The target was a PadR-family transcriptional regulator from Halobacteria, and the sequence below may cover only one of its domains. PadR-family proteins typically bind DNA and control transcription. The binder was an antibody Fv, made of a VH and a VL chain, and it was aimed at two neighboring helices and the loop between them. All structures here are models, and whether each replacement helped or hurt binding is a computed prediction that no experiment has checked.

Target sequence: MFELTGFQRDLLYVIASLDRPSGQAVKELFEEDVGEVNHGRLYPNLDTLVNRSLVSKGQLDRRTNYYEITEEGLELLRERRAWENRMVEFLD

Starting VH and VL sequences: VH: QVQLVQSEAEVKKPGSSVKVSCKASGGTFDHYVISWVRQAPGQGLEWMGGIYTNNGETNYAQKFQGRVTITADKSTSTAYMELSSLRSEDTAVYYCARHFLLRRPSSGVRFTYWGQGTLVTVSS VL: DIQMTQSPSSLSASVGDRVTITCRASQSIYSFLNWYQQKPGKAPKLLIYAASSLQSGVPSRFSGSGSGTDFTLTISSLQPEDFATYYCQQYYNYPLTFGQGTKVEIK

Co-folded model of the target and the binder:
């Protein structure tokens, strides 16, 4: 559950916020909100999320993949938020 | 780097039509919403409509009453706005702008990237 | 349509002043509000999204607050480059609508 790196969890949130993004769209939003990321860091971590069944991967065309958060990925985020709410409840 | 490059300024007669282009670069085209916003001289910003580049679905402001048509061509990464039955009041700078194709708007519909603007002058 | 009303329409201020611009929606738009800066001859530049989130690359002297119907853009210490017109814009419902703008002039 909390085994993801902060980077992987941020990617999961970014993917969840977009409508079936390409890797390039994920990169663009991540860089706007979180920080710069290069190809060599981005795609292996997207593959990790896919291999853990948190994200599914499909094909837009012969050269472009899209990503979509799975129900398991959504559940991971729900569990993380619940844990965060308990840890820093006083922020509300 | 995402850039939106618009077609050049145009001078049009009343009653004619204008078609302004907006070419996107620096990413896949079908993951955006492209909107058109105009600004008459000395006036504020006015949203005209937009297109979901993934499926071609459009939304228009009622004010333009079917005079506006927004289209997109994925193969050239170009959106178009055509405004018909031009009047002198349509003299304005026309901007295209884009935002991410979002699962939910609560995560922030933000127009980060804008075209340079296209001046359309309608005069007799 | 959701009408967006800005106040004031214009203001003059000195470098270093705290500047406050307000925006009121004709119905609740929750936090679905953006602020833009526009300089003459240029396209608008996004400053604030989701009422209070600072866009990347925007100086921290800009801040946004509010929810529901009443929103505020604040410039904590006005700089010479902040001479511009500012617009709020709602994205809760189509059509997307802008406030009429607030022109900020440097004394």
């Amino acid at each position: 559950m909390f085994e993801l790196t902060g980077f992987q969890r941020d990617l999961l949130y970014v993917i969840a916020s977009l409508d079936r993004p390409s890797g390039q769209a994920v990169k663009e939003l991540f860089e706007e909100d979180v920080g710069e990321v290069n190809h060599g860091r981005l795609y292996p971590n997207l593959d990790t999320l896919v291999n853990r069944s948190l994200v599914s991967k499909g094909q837009l065309d012969r050269r472009t993949n899209y990503y979509e958060i799975t129900e398991e990925g959504l559940e991971l985020l729900r569990e993380r938020r619940a844990w965060e709410n308990r840890m820093v409840e006083f922020l509300d | 780097q995402v850039q939106l490059v618009q077609s050049e300024a145009e001078v049009k007669k009343p009653g004619s039509s204008v078609k302004v282009s907006c070419k996107a670069s620096g990413g896949t085209f079908d993951h955006y919403v492209i909107s058109w916003v105009r600004q008459a001289p000395g006036q504020g910003l006015e949203w005209m409509g937009g297109i979901y580049t993934n499926n071609g679905e459009t939304n228009y402001a009622q004010k333009f009453q079917g005079r506006v048509t927004i289209t997109a061509d994925k193969s050239t990464s170009t959106a178009y706005m055509e405004l018909s039955s031009l009047r002198s009041e349509d003299t304005a700078v026309y901007y295209c702008a884009r935002h991410f194709l979002l699962r939910r708007p609560s995560s922030g519909v933000r127009f980060t990237y804008w075209g340079q603007g296209t001046l359309v002058t309608v005069s007799s | 349509d959701i009408q967006m009303t800005q106040s004031p329409s214009s203001l003059s201020a000195s470098v270093g002043d705290r500047v406050t611009i307000t925006c009121r929606a004709s119905q609740s738009i929750y936090s679905f509000l953006n602020w833009y800066q526009q300089k003459p001859g240029k396209a608008p530049k996004l400053l604030i999204y989701a009422a209070s989130s600072l866009q990347s690359g925007v100086p921290s002297r800009f801040s946004g607050s509010g929810s529901g119907t009443d929103f505020t853009l604040t410039i904590s210490s006005l700089q010479p480059e902040d001479f511009a017109t500012y617009y709020c814009q709602q994205y809760y419902n189509y059509p997307l609508t802008f406030g009429q703008g607030t022109k900020v002039e440097i004394k």

Residues are numbered sequentially along each chain. The site ran from target A16 and S17, at the end of one helix, through the loop residues L18, D19, P21 and S22, and along the next helix from Q24 to V34. Two features stood out: a small nonpolar patch (L18, A25, L29) and a strongly acidic stretch (E28, E31, E32, D33). In the starting model, VH F100 packed against L18, E28, L29 and E32. VH R98 formed a salt bridge with E28, and VH R110 formed salt bridges with E32 and D33. VL Y49 and Q55 hydrogen-bonded to D33 and E32. Each trial below changed the best design so far, called the parent.

Trial 1 made two VH replacements, T28S in CDR-H1 and L102A in CDR-H3. Together they are expected to reduce affinity, so the parent stayed. Both positions lay at the edge of the interface. S28 still only grazed the target, near S22 and Q24, and A102 kept the same light touches to S17, L18 and D19 that L102 had made. Alanine's smaller nonpolar surface may have cost something, but the contacts barely changed and do not explain the result.

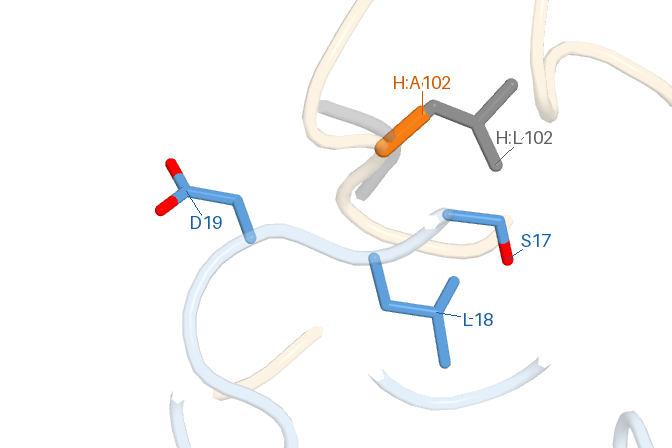
VH L102A, shown with target residues S17, L18 and D19; the old side chain is gray, the new one orange and the target blue. Dashes in these pictures mark polar contacts in a single prediction; some don't hold up in repeat predictions, and the text doesn't count them.

Trial 2 combined VH R103K in CDR-H3 with VL S56V in CDR-L2. The pair is expected to enhance affinity, and it became the new parent. K103 kept the backbone-to-backbone hydrogen bond with S17, while its side chain gained a hydrogen bond to the backbone of A16 and packed on A16, S17 and L18. V56 packed on E32, D33 and V34, where serine had only grazed E32. VH H31 lost its hydrogen bond to the backbone of R20, and VH L101 lost one with D19. Valine's larger nonpolar surface probably helped it pack, though the trial cannot divide the credit.

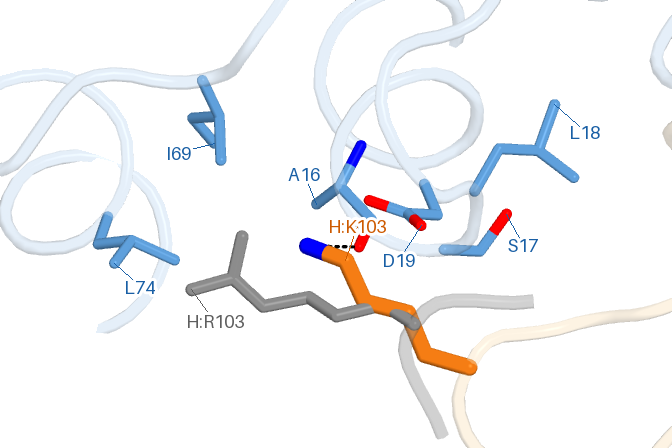
VH R103K, shown with target residues including A16, S17, L18 and D19.

Trial 3 paired VH R110Q with VL V56N. This is expected to reduce affinity greatly, and the parent was kept. The model gave no dependable placement of this complex, so the new contacts cannot be read. In the parent, R110 held salt bridges to E32 and D33 and V56 packed beside them. Glutamine carries no charge and cannot form a salt bridge, which may be part of the reason.

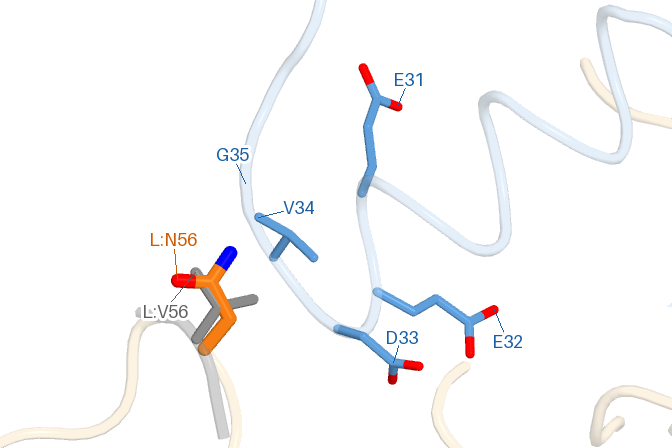
VL V56N, shown with target residues E31, E32, D33, V34 and G35.

Trial 4 tested VH G27W in CDR-H1 and VH L101S in CDR-H3. A large reduction in affinity is expected, and the parent remained. Neither position explains this directly: residue 27 grazed E28 and residue 101 grazed L18, both before and after. The losses came nearby, where V2 no longer packed on E28, T28 no longer packed on A25, and R98 lost its salt bridge with E28. Tryptophan's bulk in place of glycine may have disturbed this region.

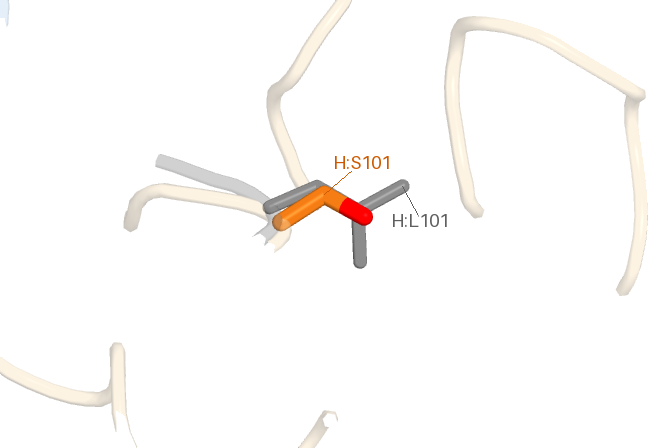
VH L101S, with no target residue close enough to be drawn.

Trial 5 brought together VH R110N and VL Q55I. The pair is expected to reduce affinity greatly, so the parent did not change. N110 only grazed E32, and the salt bridges to E32 and D33 were gone. I55 made no steady contact, whereas Q55 had hydrogen-bonded to the backbone of E32. Losing a positive charge and a polar group beside acidic residues plausibly hurt, but the two effects cannot be separated.

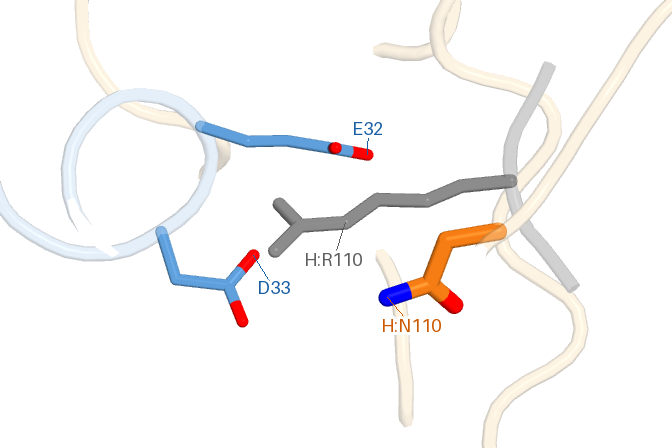
VH R110N, shown with target residues E32 and D33.

Trial 6 changed two VL residues, V56S in CDR-L2 and N93T in CDR-L3. They are expected to reduce affinity greatly, and the parent stayed in place. Position 93 had no steady contact with either residue. S56 fell back to grazing E32, and the neighboring Q55 lost its hydrogen bond to the E32 backbone. The smaller, polar serine probably packed less well, which makes V56S the likelier cause, though it was not tested alone.

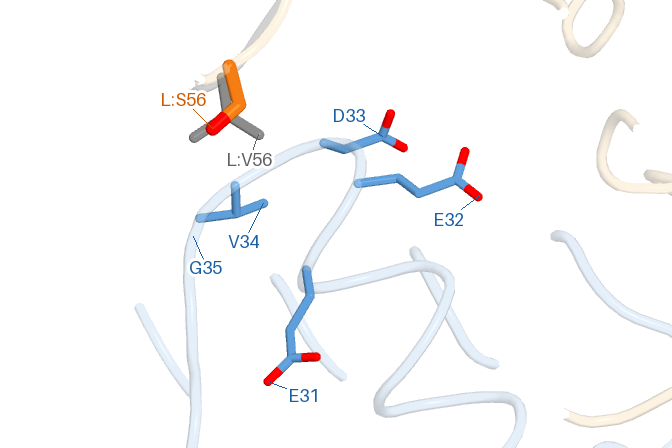
VL V56S, shown with target residues E31, E32, D33, V34 and G35.

Trial 7 joined VH G108N in CDR-H3 to VL Y30G in CDR-L1. These replacements are expected to enhance affinity, and they were carried into a new parent. N108 lightly touched L29 and E32, where glycine had made no steady contact. Position 30 touched nothing steadily before or after. Elsewhere F100 gained packing on A25 and L102 gained packing on S17, while K103 lost its packing on A16. Asparagine offers a polar side chain near E32, but the contacts do not show what Y30G contributed.

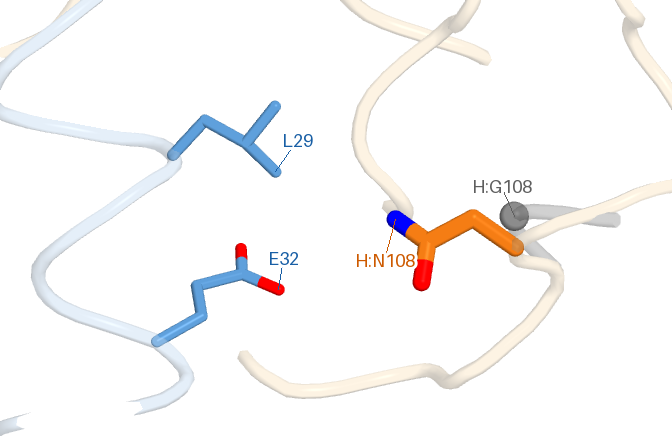
VH G108N, shown with target residues L29 and E32.

Trial 8 introduced VH L102G and VL Y49F, the latter in the framework. Affinity is expected to fall greatly, and the parent held. L102 had packed on S17 and L29, but G102 only grazed S17 and L18. F49 touched D33 lightly without the tyrosine's hydrogen bond. Glycine has no side chain to pack and phenylalanine has no hydroxyl, so both changes may have contributed.

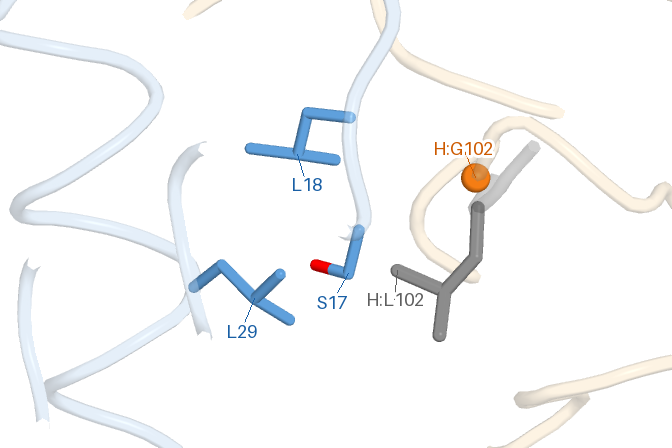
VH L102G, shown with target residues S17, L18 and L29.

Trial 9 altered two CDR-H3 residues in VH, R98Y and F100I. The combination is expected to reduce affinity, and the parent was retained. Y98 made a hydrogen bond to E28 in place of the arginine's salt bridges with E28 and E32. I100 packed on E28, L29 and E32 but no longer on L18 or A25. The lost positive charge is a reasonable suspect, alongside the poorer cover of the nonpolar patch.

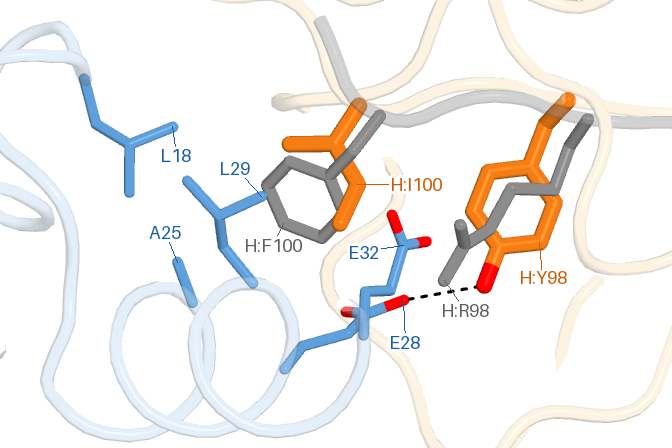
VH R98Y and F100I, shown with target residues L18, A25, E28, L29 and E32.

Trial 10 placed G27A and L102D in VH. They are expected to reduce affinity greatly, so the parent was unchanged. A27 grazed E28 just as glycine had. D102 lost the leucine's packing on S17 and L29, and R98 lost its salt bridge with E32. K103 gained a hydrogen bond to the backbone of L18, which evidently did not compensate. A negative charge is a poor substitute for a nonpolar side chain here, especially on a largely acidic site.

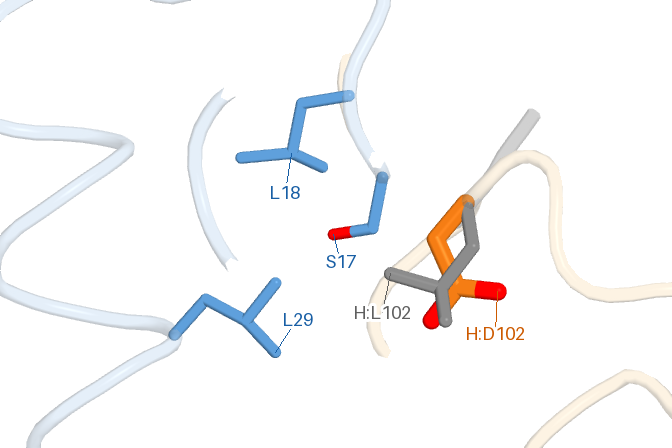
VH L102D, shown with target residues S17, L18 and L29.

Trial 11 used VH G27A again, now with F100L. A large reduction in affinity is expected, and the parent stood. No trustworthy arrangement of the complex emerged, so its contacts say nothing. F100 had packed on L18, A25, E28 and L29; leucine is also nonpolar but lacks the aromatic ring, which may matter.

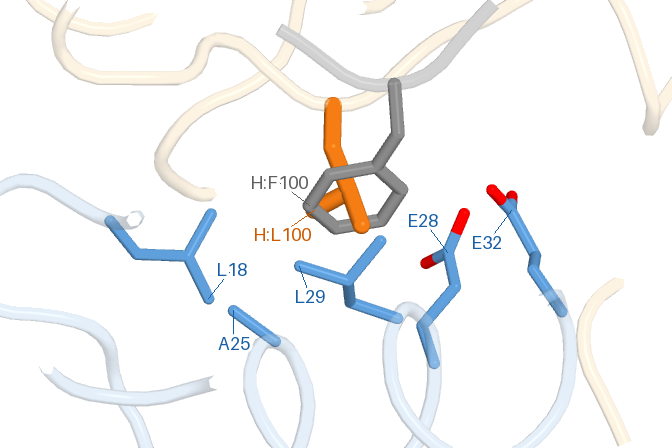
VH F100L, shown with target residues L18, A25, E28, L29 and E32.

Trial 12 set VH T28H beside L102T. The two are expected to reduce affinity greatly, and the parent was kept. T28 had packed on Q24 and A25 and hydrogen-bonded to E28, partly through its backbone. H28 instead packed on and hydrogen-bonded to S22. T102 merely grazed S17 and L18. Threonine is smaller and more polar than leucine, which probably weakened the packing, but the histidine may share the blame.

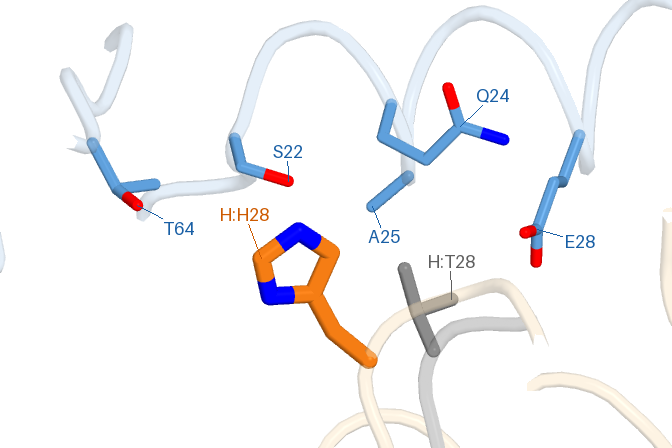
VH T28H, shown with target residues S22, Q24, A25, E28 and T64.

Trial 13 put asparagine at two CDR-H3 positions, VH R110N and T112N. Affinity is expected to drop, and the parent remained. N110 had no steady contact in place of the salt bridges to E32 and D33. N112 kept a hydrogen bond to E32 but lost the threonine's packing there. Further off, F100 lost A25 and L102 lost L29. The missing positive charge at 110 is the plainest candidate.

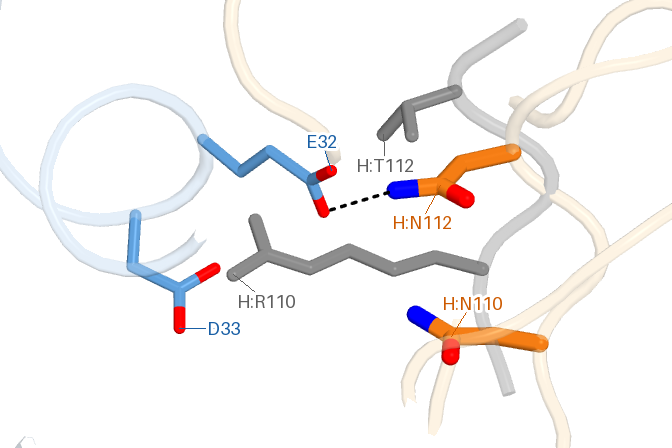
VH R110N and T112N, shown with target residues E32 and D33.

Trial 14 combined VH S106W and T112I, both in CDR-H3. They are expected to enhance affinity, and the result became the new parent. I112 gave up the hydrogen bond to E32 but still packed on it. N108 gained a hydrogen bond to E32, and R110 added one to the E32 backbone while keeping its salt bridges. W106 made no steady contact, so its role is unexplained. The new polar contacts around E32 may account for the gain.

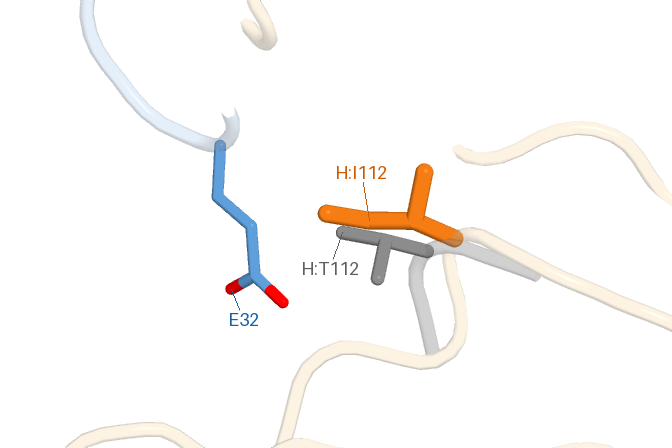
VH T112I, shown with target residue E32.

Trial 15 tried VH G26K in CDR-H1 with R110L. The pair is expected to reduce affinity greatly, and the parent stayed. Again the model offered no reliable placement. G26 had only grazed Q24, whereas R110 had been bonded to both E32 and D33. Leucine cannot replace that charge, a likely though unisolated cause.

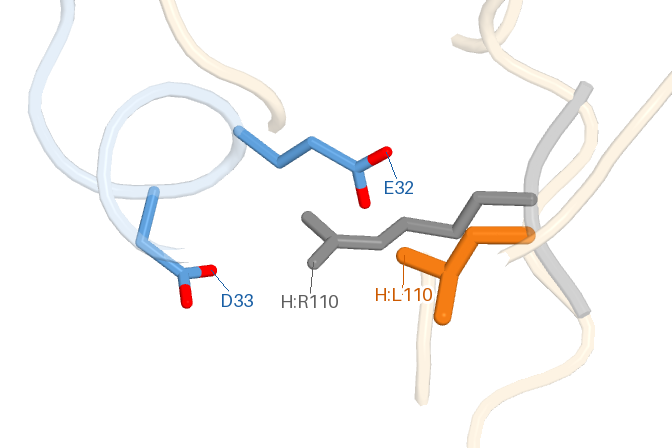
VH R110L, shown with target residues E32 and D33.

Trial 16 carried VH G27D and K103E. Affinity is expected to fall greatly, leaving the parent as it was. E103 kept only the backbone-to-backbone hydrogen bond with S17, losing the lysine's hydrogen bond to the A16 backbone and its packing on S17 and L18. D27 grazed S22, Q24 and T64 instead of E28. Two added negative charges were probably unwelcome on an acidic surface.

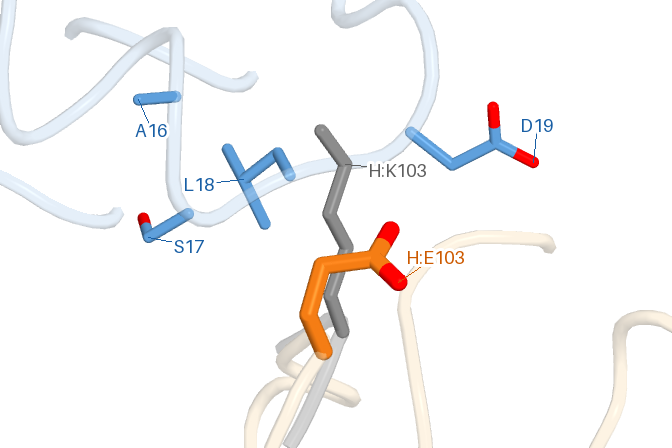
VH K103E, shown with target residues A16, S17, L18 and D19.

Trial 17 returned to two VH positions with R98G and F100L. They are expected to reduce affinity greatly, and the parent held. G98 made no steady contact, so the salt bridges to E28 and E32 vanished. L100 packed on E28 and L29 but not on L18 or A25. The loss of charge and of aromatic surface may both have counted.

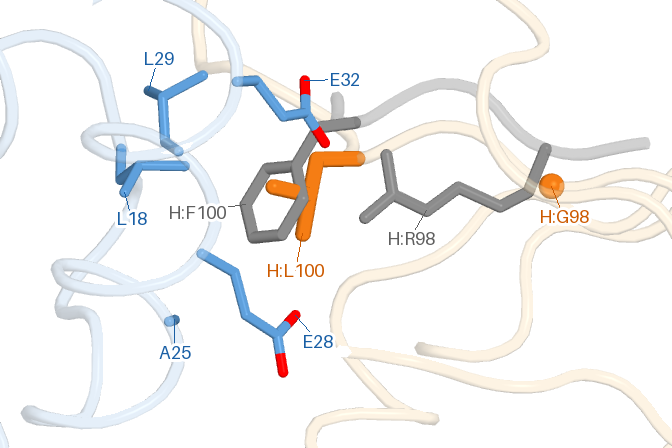
VH R98G and F100L, shown with target residues L18, A25, E28, L29 and E32.

Trial 18 matched VH F100V with VL Q55I. This too is expected to reduce affinity greatly, and the parent was not replaced. V100 packed only on L29, and I55 lost the hydrogen bond to the E32 backbone. T28 also lost its packing on Q24 and A25. Valine is probably too small to cover the patch that phenylalanine filled.

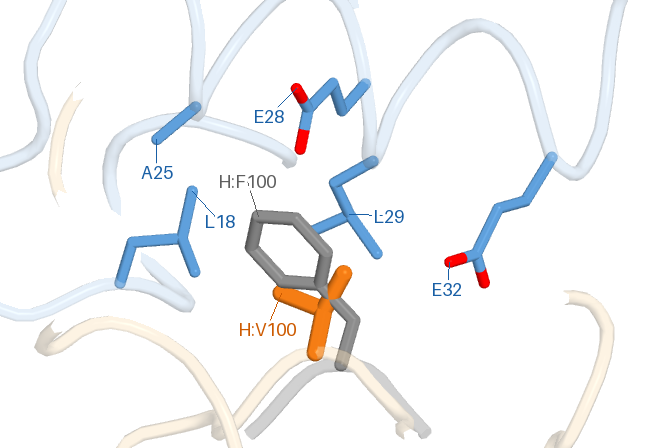
VH F100V, shown with target residues L18, A25, E28, L29 and E32.

The best design was therefore the parent from trial 14. It carried R103K, S106W, G108N and T112I in VH, with Y30G and S56V in VL, and is expected to enhance affinity greatly over the start.

Final VH and VL sequences: VH: QVQLVQSEAEVKKPGSSVKVSCKASGGTFDHYVISWVRQAPGQGLEWMGGIYTNNGETNYAQKFQGRVTITADKSTSTAYMELSSLRSEDTAVYYCARHFLLKRPWSNVRFIYWGQGTLVTVSS VL: DIQMTQSPSSLSASVGDRVTITCRASQSIGSFLNWYQQKPGKAPKLLIYAASSLQVGVPSRFSGSGSGTDFTLTISSLQPEDFATYYCQQYYNYPLTFGQGTKVEIK

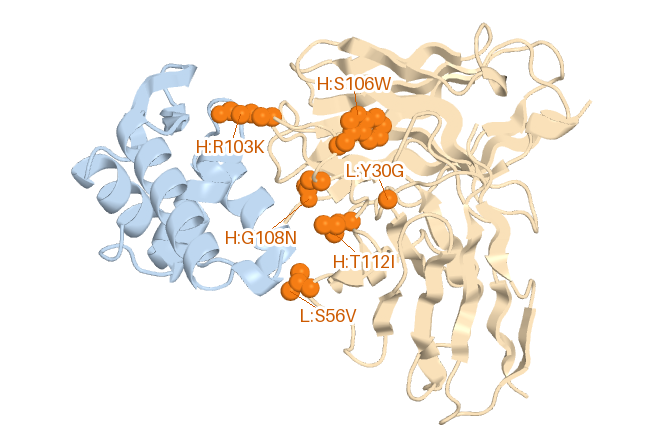
The whole final complex, with the target pale blue, the binder pale orange and the side chains that differ from the start as orange spheres.

The predictions favor a binder that matches the site's two features. Against the acidic stretch, they favor arginine at VH 98 and 110: every replacement tried there came with a predicted loss, although always alongside a second change. VL Y49 and Q55 seem worth keeping for their hydrogen bonds to D33 and E32, with the same caution. Against the nonpolar patch, VH 100 seems to want a large aromatic side chain, since isoleucine, leucine and valine all appeared in weaker designs. VH 102 seems to want leucine, as alanine, glycine, aspartate and threonine did no better.

Lysine suited VH 103 and glutamate did not. Valine at VL 56 appeared in a predicted gain, while serine and asparagine there accompanied losses. At VH 112, isoleucine fared better than asparagine in the pairs tested. What to avoid is clearest for charge: adding acidic residues to VH, or removing its arginines, runs against this target. Replacing VH G27 also never helped, but its partners changed too, so that lesson stays tentative.